User: The target is a bacterial tryptophan--tRNA ligase.

Target sequence: MGSSYYYSSSKPGISNLLTIYSIFSDIPIAKIEKEFKGKGYKIFKEKLTQLLIEKLEPFRQKKKELENQQALLEKILENGRKRAQIIASQAMKKVRKNMGLGKI

Starting binder: MSKEELEVILAFFVEFAKKFMKKQGKSPEAAEQFEKIYADLVKALSNGMSEESVIKEFIRRLGEIDPEIAEQIKDIIKILGLFPDDDFDDD

Model: Nothing here is measured in a lab: the structures are computed, and each effect is judged from a prediction model's view of the interface.

User: What do E5R and F12R do together?

Model: Predicted affinity falls. The binder's F12 lies against target F24, K55, L56 and F59, whereas R12 keeps only L56. R5 trades a salt bridge with target R60 for one with E57, and the pose shifts. Putting a charge in that largely hydrophobic patch may be costly, but the replacements cannot be separated. The starting binder remains the reference.

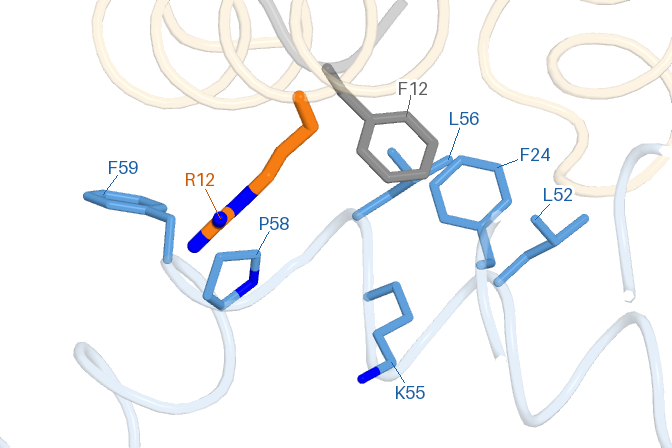
F12R near target F24, K55, L56 and F59, with the old side chain gray, the new one orange and target residues blue. Each close-up shows one of several predicted models, with close polar atoms joined by dashes; the description keeps to bonds found in a majority of the models.

User: What about E15W in the first helix?

Model: Predicted affinity holds steady, so E15 stays. Tryptophan keeps the contact with target F59 and reaches F24, but the extra packing brings no evident benefit.

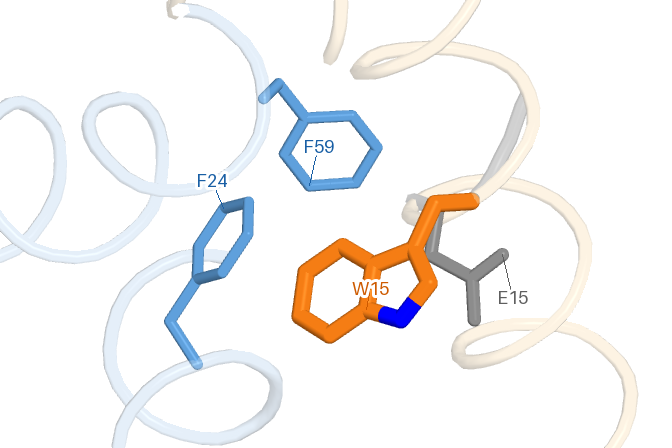
E15W with target F24 and F59.

User: And I76M, in the fourth helix?

Model: Predicted affinity rises, and this becomes the reference. Isoleucine touches target I20, while methionine also reaches F24 and L52. Its longer, flexible chain probably fills the hydrophobic space between them better.

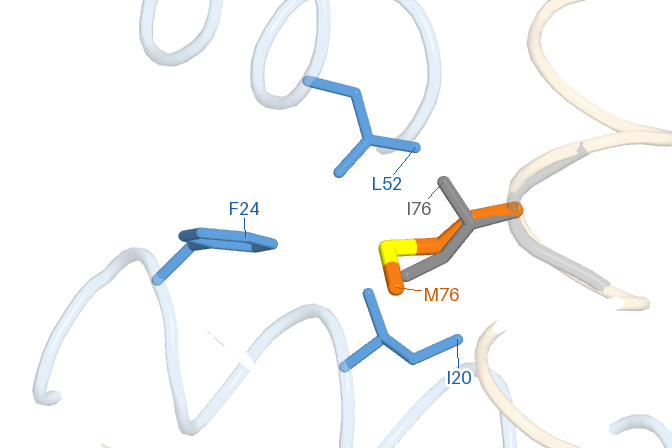
I76M with target I20, F24 and L52.

User: How does F20Y compare with that reference?

Model: Predicted stability is unchanged, and F20 stays. Either ring rests on target T19 and I23, so the added hydroxyl seems to matter little.

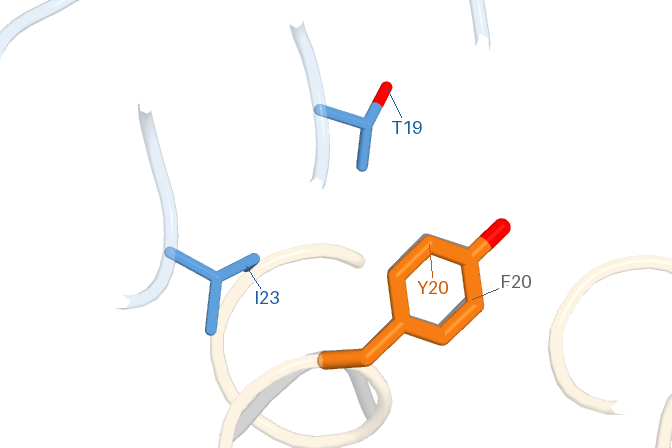
F20Y with target T19 and I23.

User: Suppose F16Y is paired with F20M.

Model: The pair is predicted to be neutral and is left out. Y16 preserves the contacts with target I20, I23 and F24, and M20 those with T19 and I23. Both apparently supply enough nonpolar surface.

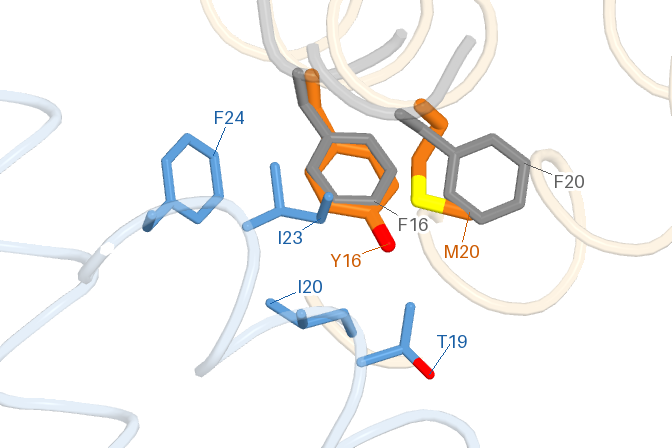
F16Y and F20M with target T19, I20, I23 and F24.

User: What happens with M76N?

Model: It is predicted to destabilize the complex severely, so M76 stays. The model can no longer place the binder reliably. A short, polar amide is probably a poor substitute for methionine among target I20, F24 and L52.

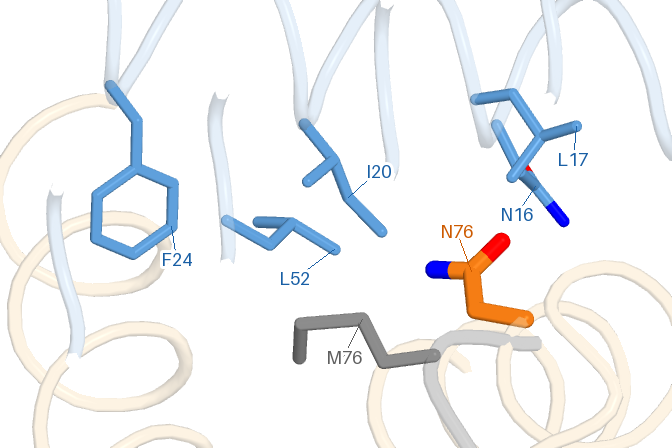
M76N with target N16, L17, I20, F24 and L52.

User: How about F20Y with I79T?

Model: Predicted affinity hardly moves, and the reference stands. Y20 touches target T19 but loses I23. The smaller T79 gives up target L17 while holding L48, T49 and L52, which may be enough.

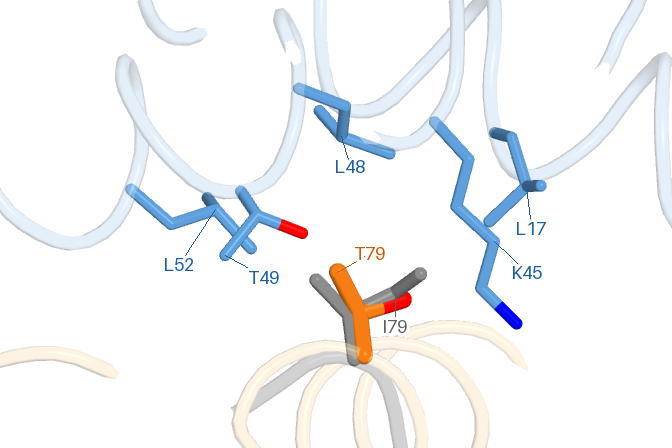
I79T with target L17, K45, L48, T49 and L52.

User: What does F16I do?

Model: Predicted affinity falls sharply, leaving no trustworthy pose, and F16 is retained. Its ring spans target I20, I23 and F24. Since tyrosine is tolerated, the site seems to need an aromatic ring's size or shape, beyond hydrophobicity alone.

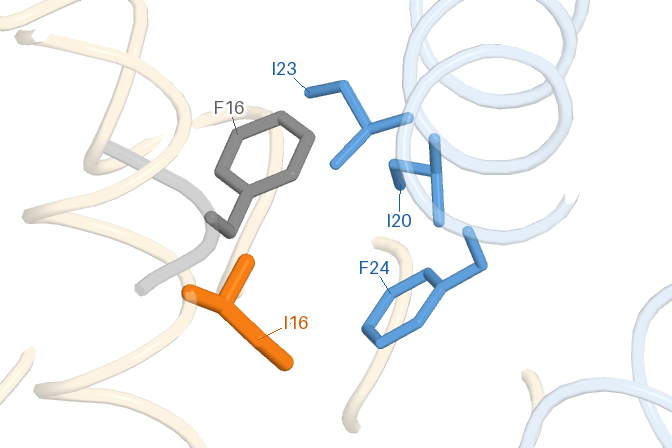
F16I with target I20, I23 and F24.

User: And E5I together with F20L?

Model: They are predicted to destabilize the complex greatly and are discarded. In this reference E5 only grazes target R60, and I5 has no lasting contact. L20 keeps target I23 but loses T19, and the binder's I9 leaves target L56. These modest losses hardly explain so large a drop, and neither replacement can be singled out.

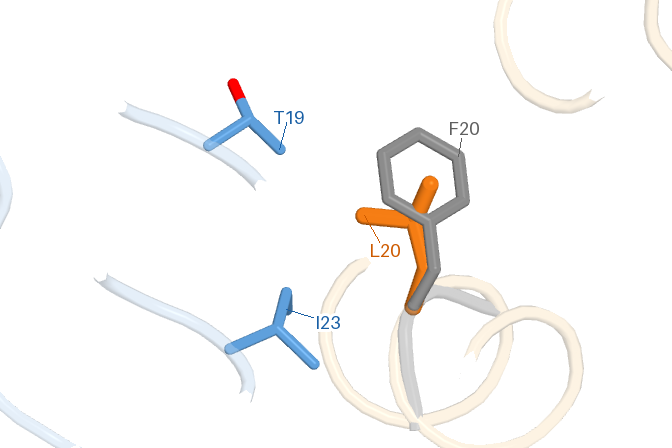
F20L with target T19 and I23.

User: What comes of E4R and A11Q?

Model: There is no clear change in predicted affinity, so neither is kept. E4 only skims target K63 and E67, while R4 forms a salt bridge with E67. Q11 touches target F59 as alanine does. The new charge pair may be too exposed to add much.

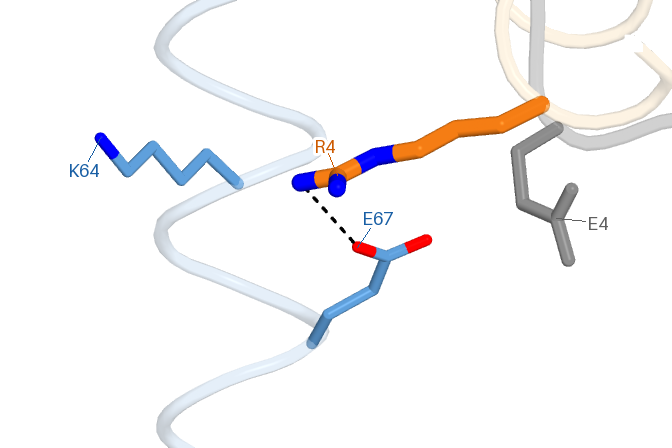
E4R with target K64 and E67.

User: What if E15D accompanies M76I?

Model: Predicted stability is about the same, and the reference stays. D15 still meets target F59, while I76 keeps I20 but loses F24 and L52. Given the earlier gain from methionine, the contacts don't explain this. Either D15 compensates or methionine's advantage is less firm than it appears.

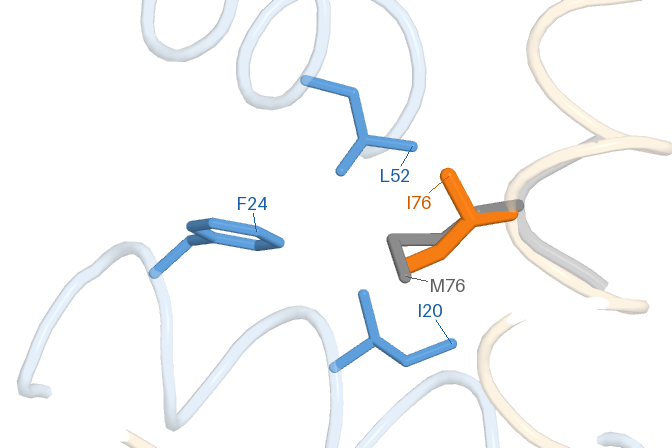
M76I with target I20, F24 and L52.

User: How do E5M and L80K fare?

Model: Predicted affinity falls, so both are dropped. M5 only brushes target L56 and R60. L80 rests on target L52, whereas K80 merely grazes K45. The binder's K78, L82 and F83 gain contacts, but its I9 loses target L56 and its M76 loses target F24. Losing the leucine may unsettle the packing, though M5 could contribute.

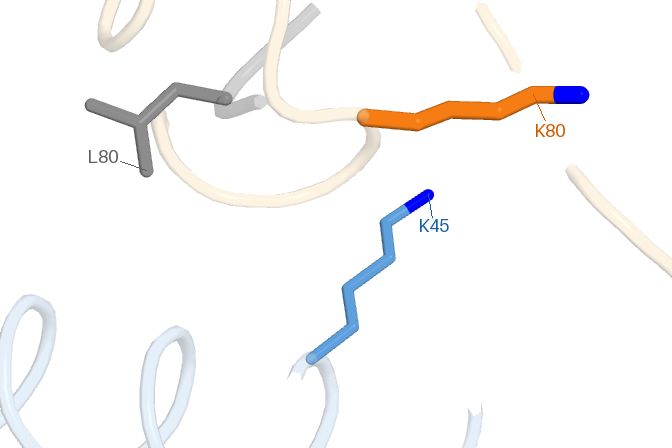
L80K with target K45, the old binder overlaid on the new pose.

User: What does I9T change?

Model: Very little in predicted affinity, and I9 stays. Threonine has only a faint contact with target L56, where isoleucine sits snugly, so that contact alone seems dispensable.

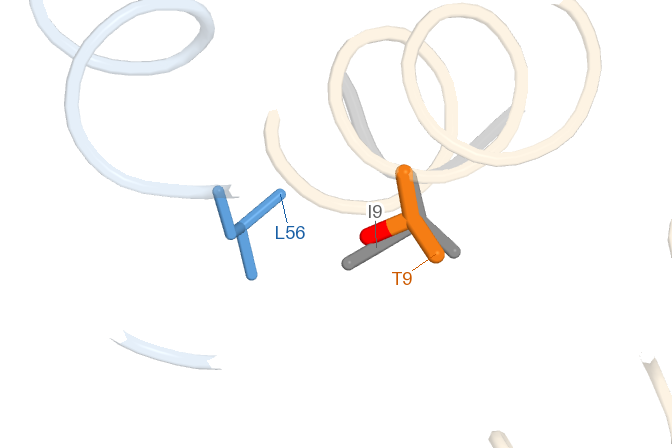
I9T with target L56.

User: And E15I?

Model: It is predicted to destabilize the complex and is not adopted. Both side chains touch target F59, so the contacts give no reason. As tryptophan and aspartate are tolerated, isoleucine's branching next to the backbone may fit poorly here.

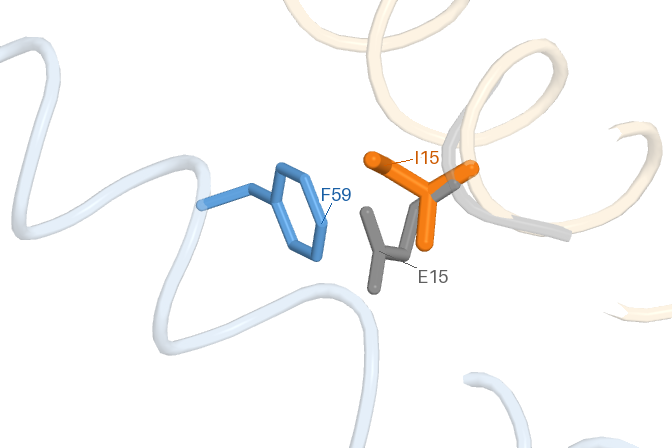
E15I with target F59.

User: What about E4S with Q72M?

Model: Predicted affinity rises, making this the reference. S4 hydrogen-bonds to target E67, replacing a glutamate that could repel it. In the preceding reference Q72 touches target N16 and I20, and M72 adds T19. Either replacement could be responsible.

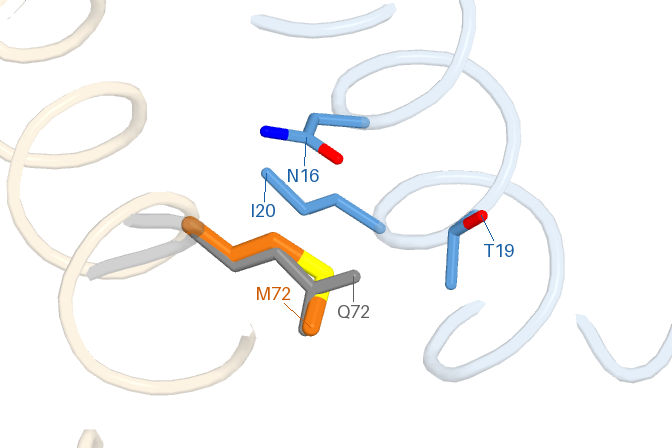
Q72M with target N16, T19 and I20.

User: Then what do A30V and M72Q do?

Model: They leave predicted affinity level, and the reference is unchanged. Position 30, in the binder's second helix, has no persistent target contact with either residue. Q72 gives up target T19 at no apparent cost, which hints that S4 matters more, unless V30 compensates.

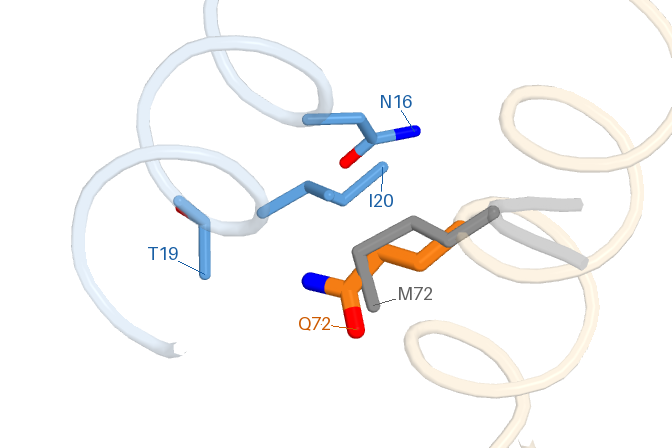
M72Q with target N16, T19 and I20.

User: And A30V alone?

Model: It is predicted to be neutral, so A30 stays. Valine remains off the interface, although the binder's I79 loses a contact with target K45. Compensation by V30 therefore looks unlikely, and M72 seems optional.

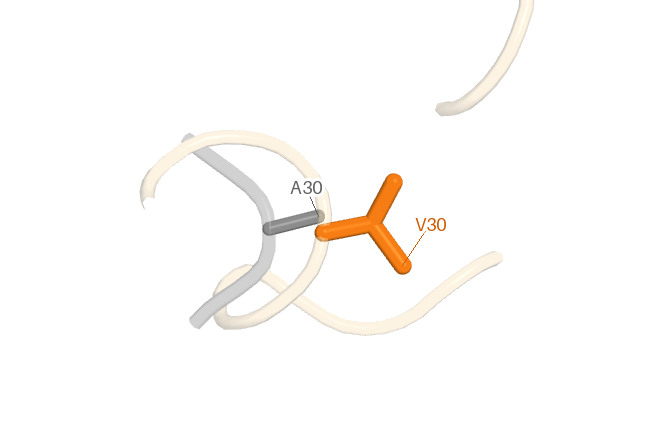
A30V, with no target residue near enough to draw.

User: What is the effect of K23R?

Model: Predicted stability stays much the same, and K23 is kept. Arginine preserves the contact with target I23 and adds hydrogen bonding to target S22, including its backbone. Such bonds may merely replace bonds to water.

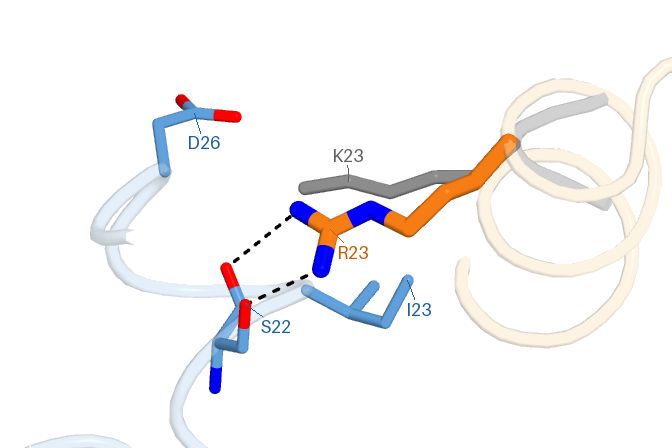
K23R with target S22, I23 and D26.

User: How does L80V fare?

Model: Predicted affinity falls, so L80 stays. Valine seems too short to reach target L52. The binder's F12 picks up that contact, while its I9 loses target L56. This lone replacement suggests that leucine's reach matters.

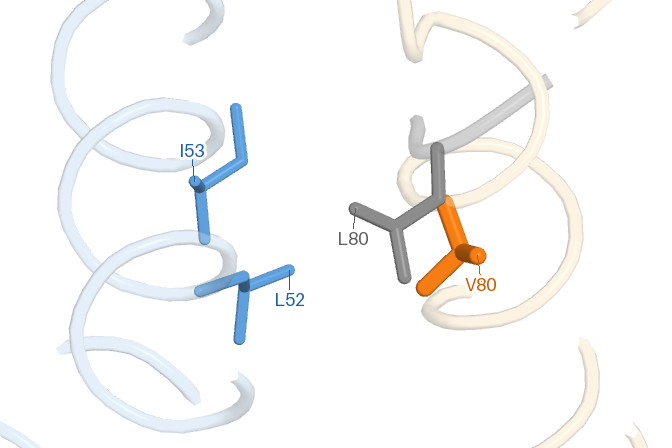
L80V with target L52 and I53.

User: Which design is best overall, and what does this target want?

Model: The best carries E4S, Q72M and I76M, with a confidently modelled interface and predicted affinity far above the start.

Final binder: MSKSELEVILAFFVEFAKKFMKKQGKSPEAAEQFEKIYADLVKALSNGMSEESVIKEFIRRLGEIDPEIAEMIKDMIKILGLFPDDDFDDD

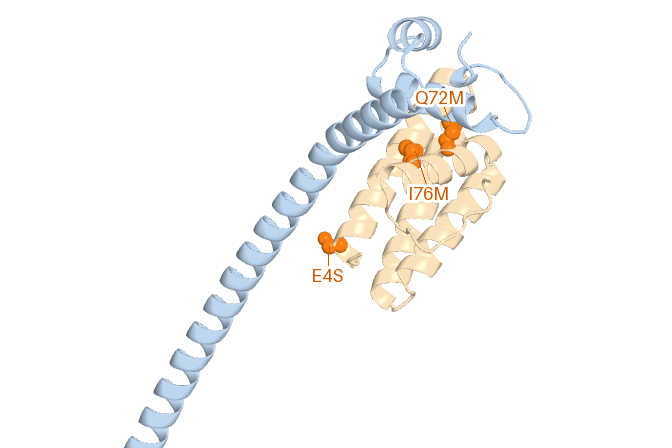
The final complex, target pale blue and binder pale orange, with side chains that differ from the start as orange spheres.

The predictions favor nonpolar packing from the binder's first and fourth helices. Position 16 wants an aromatic ring against target I20, I23 and F24. Position 76 favors methionine reaching target I20, F24 and L52, with isoleucine a workable alternative, and position 80 favors leucine against target L52. F12, covering target F24, K55, L56 and F59, looks worth keeping, as does E5 near target R60, though neither is changed alone.

Serine at position 4 may help beside target E67. Binder positions 9, 11, 20, 23, 72 and 79 tolerate some variation, and extra polar contacts do not reliably help. The predictions argue against isoleucine at 15 or 16, asparagine at 76 and valine at 80 and, less certainly, against positive charge at 12 or 80.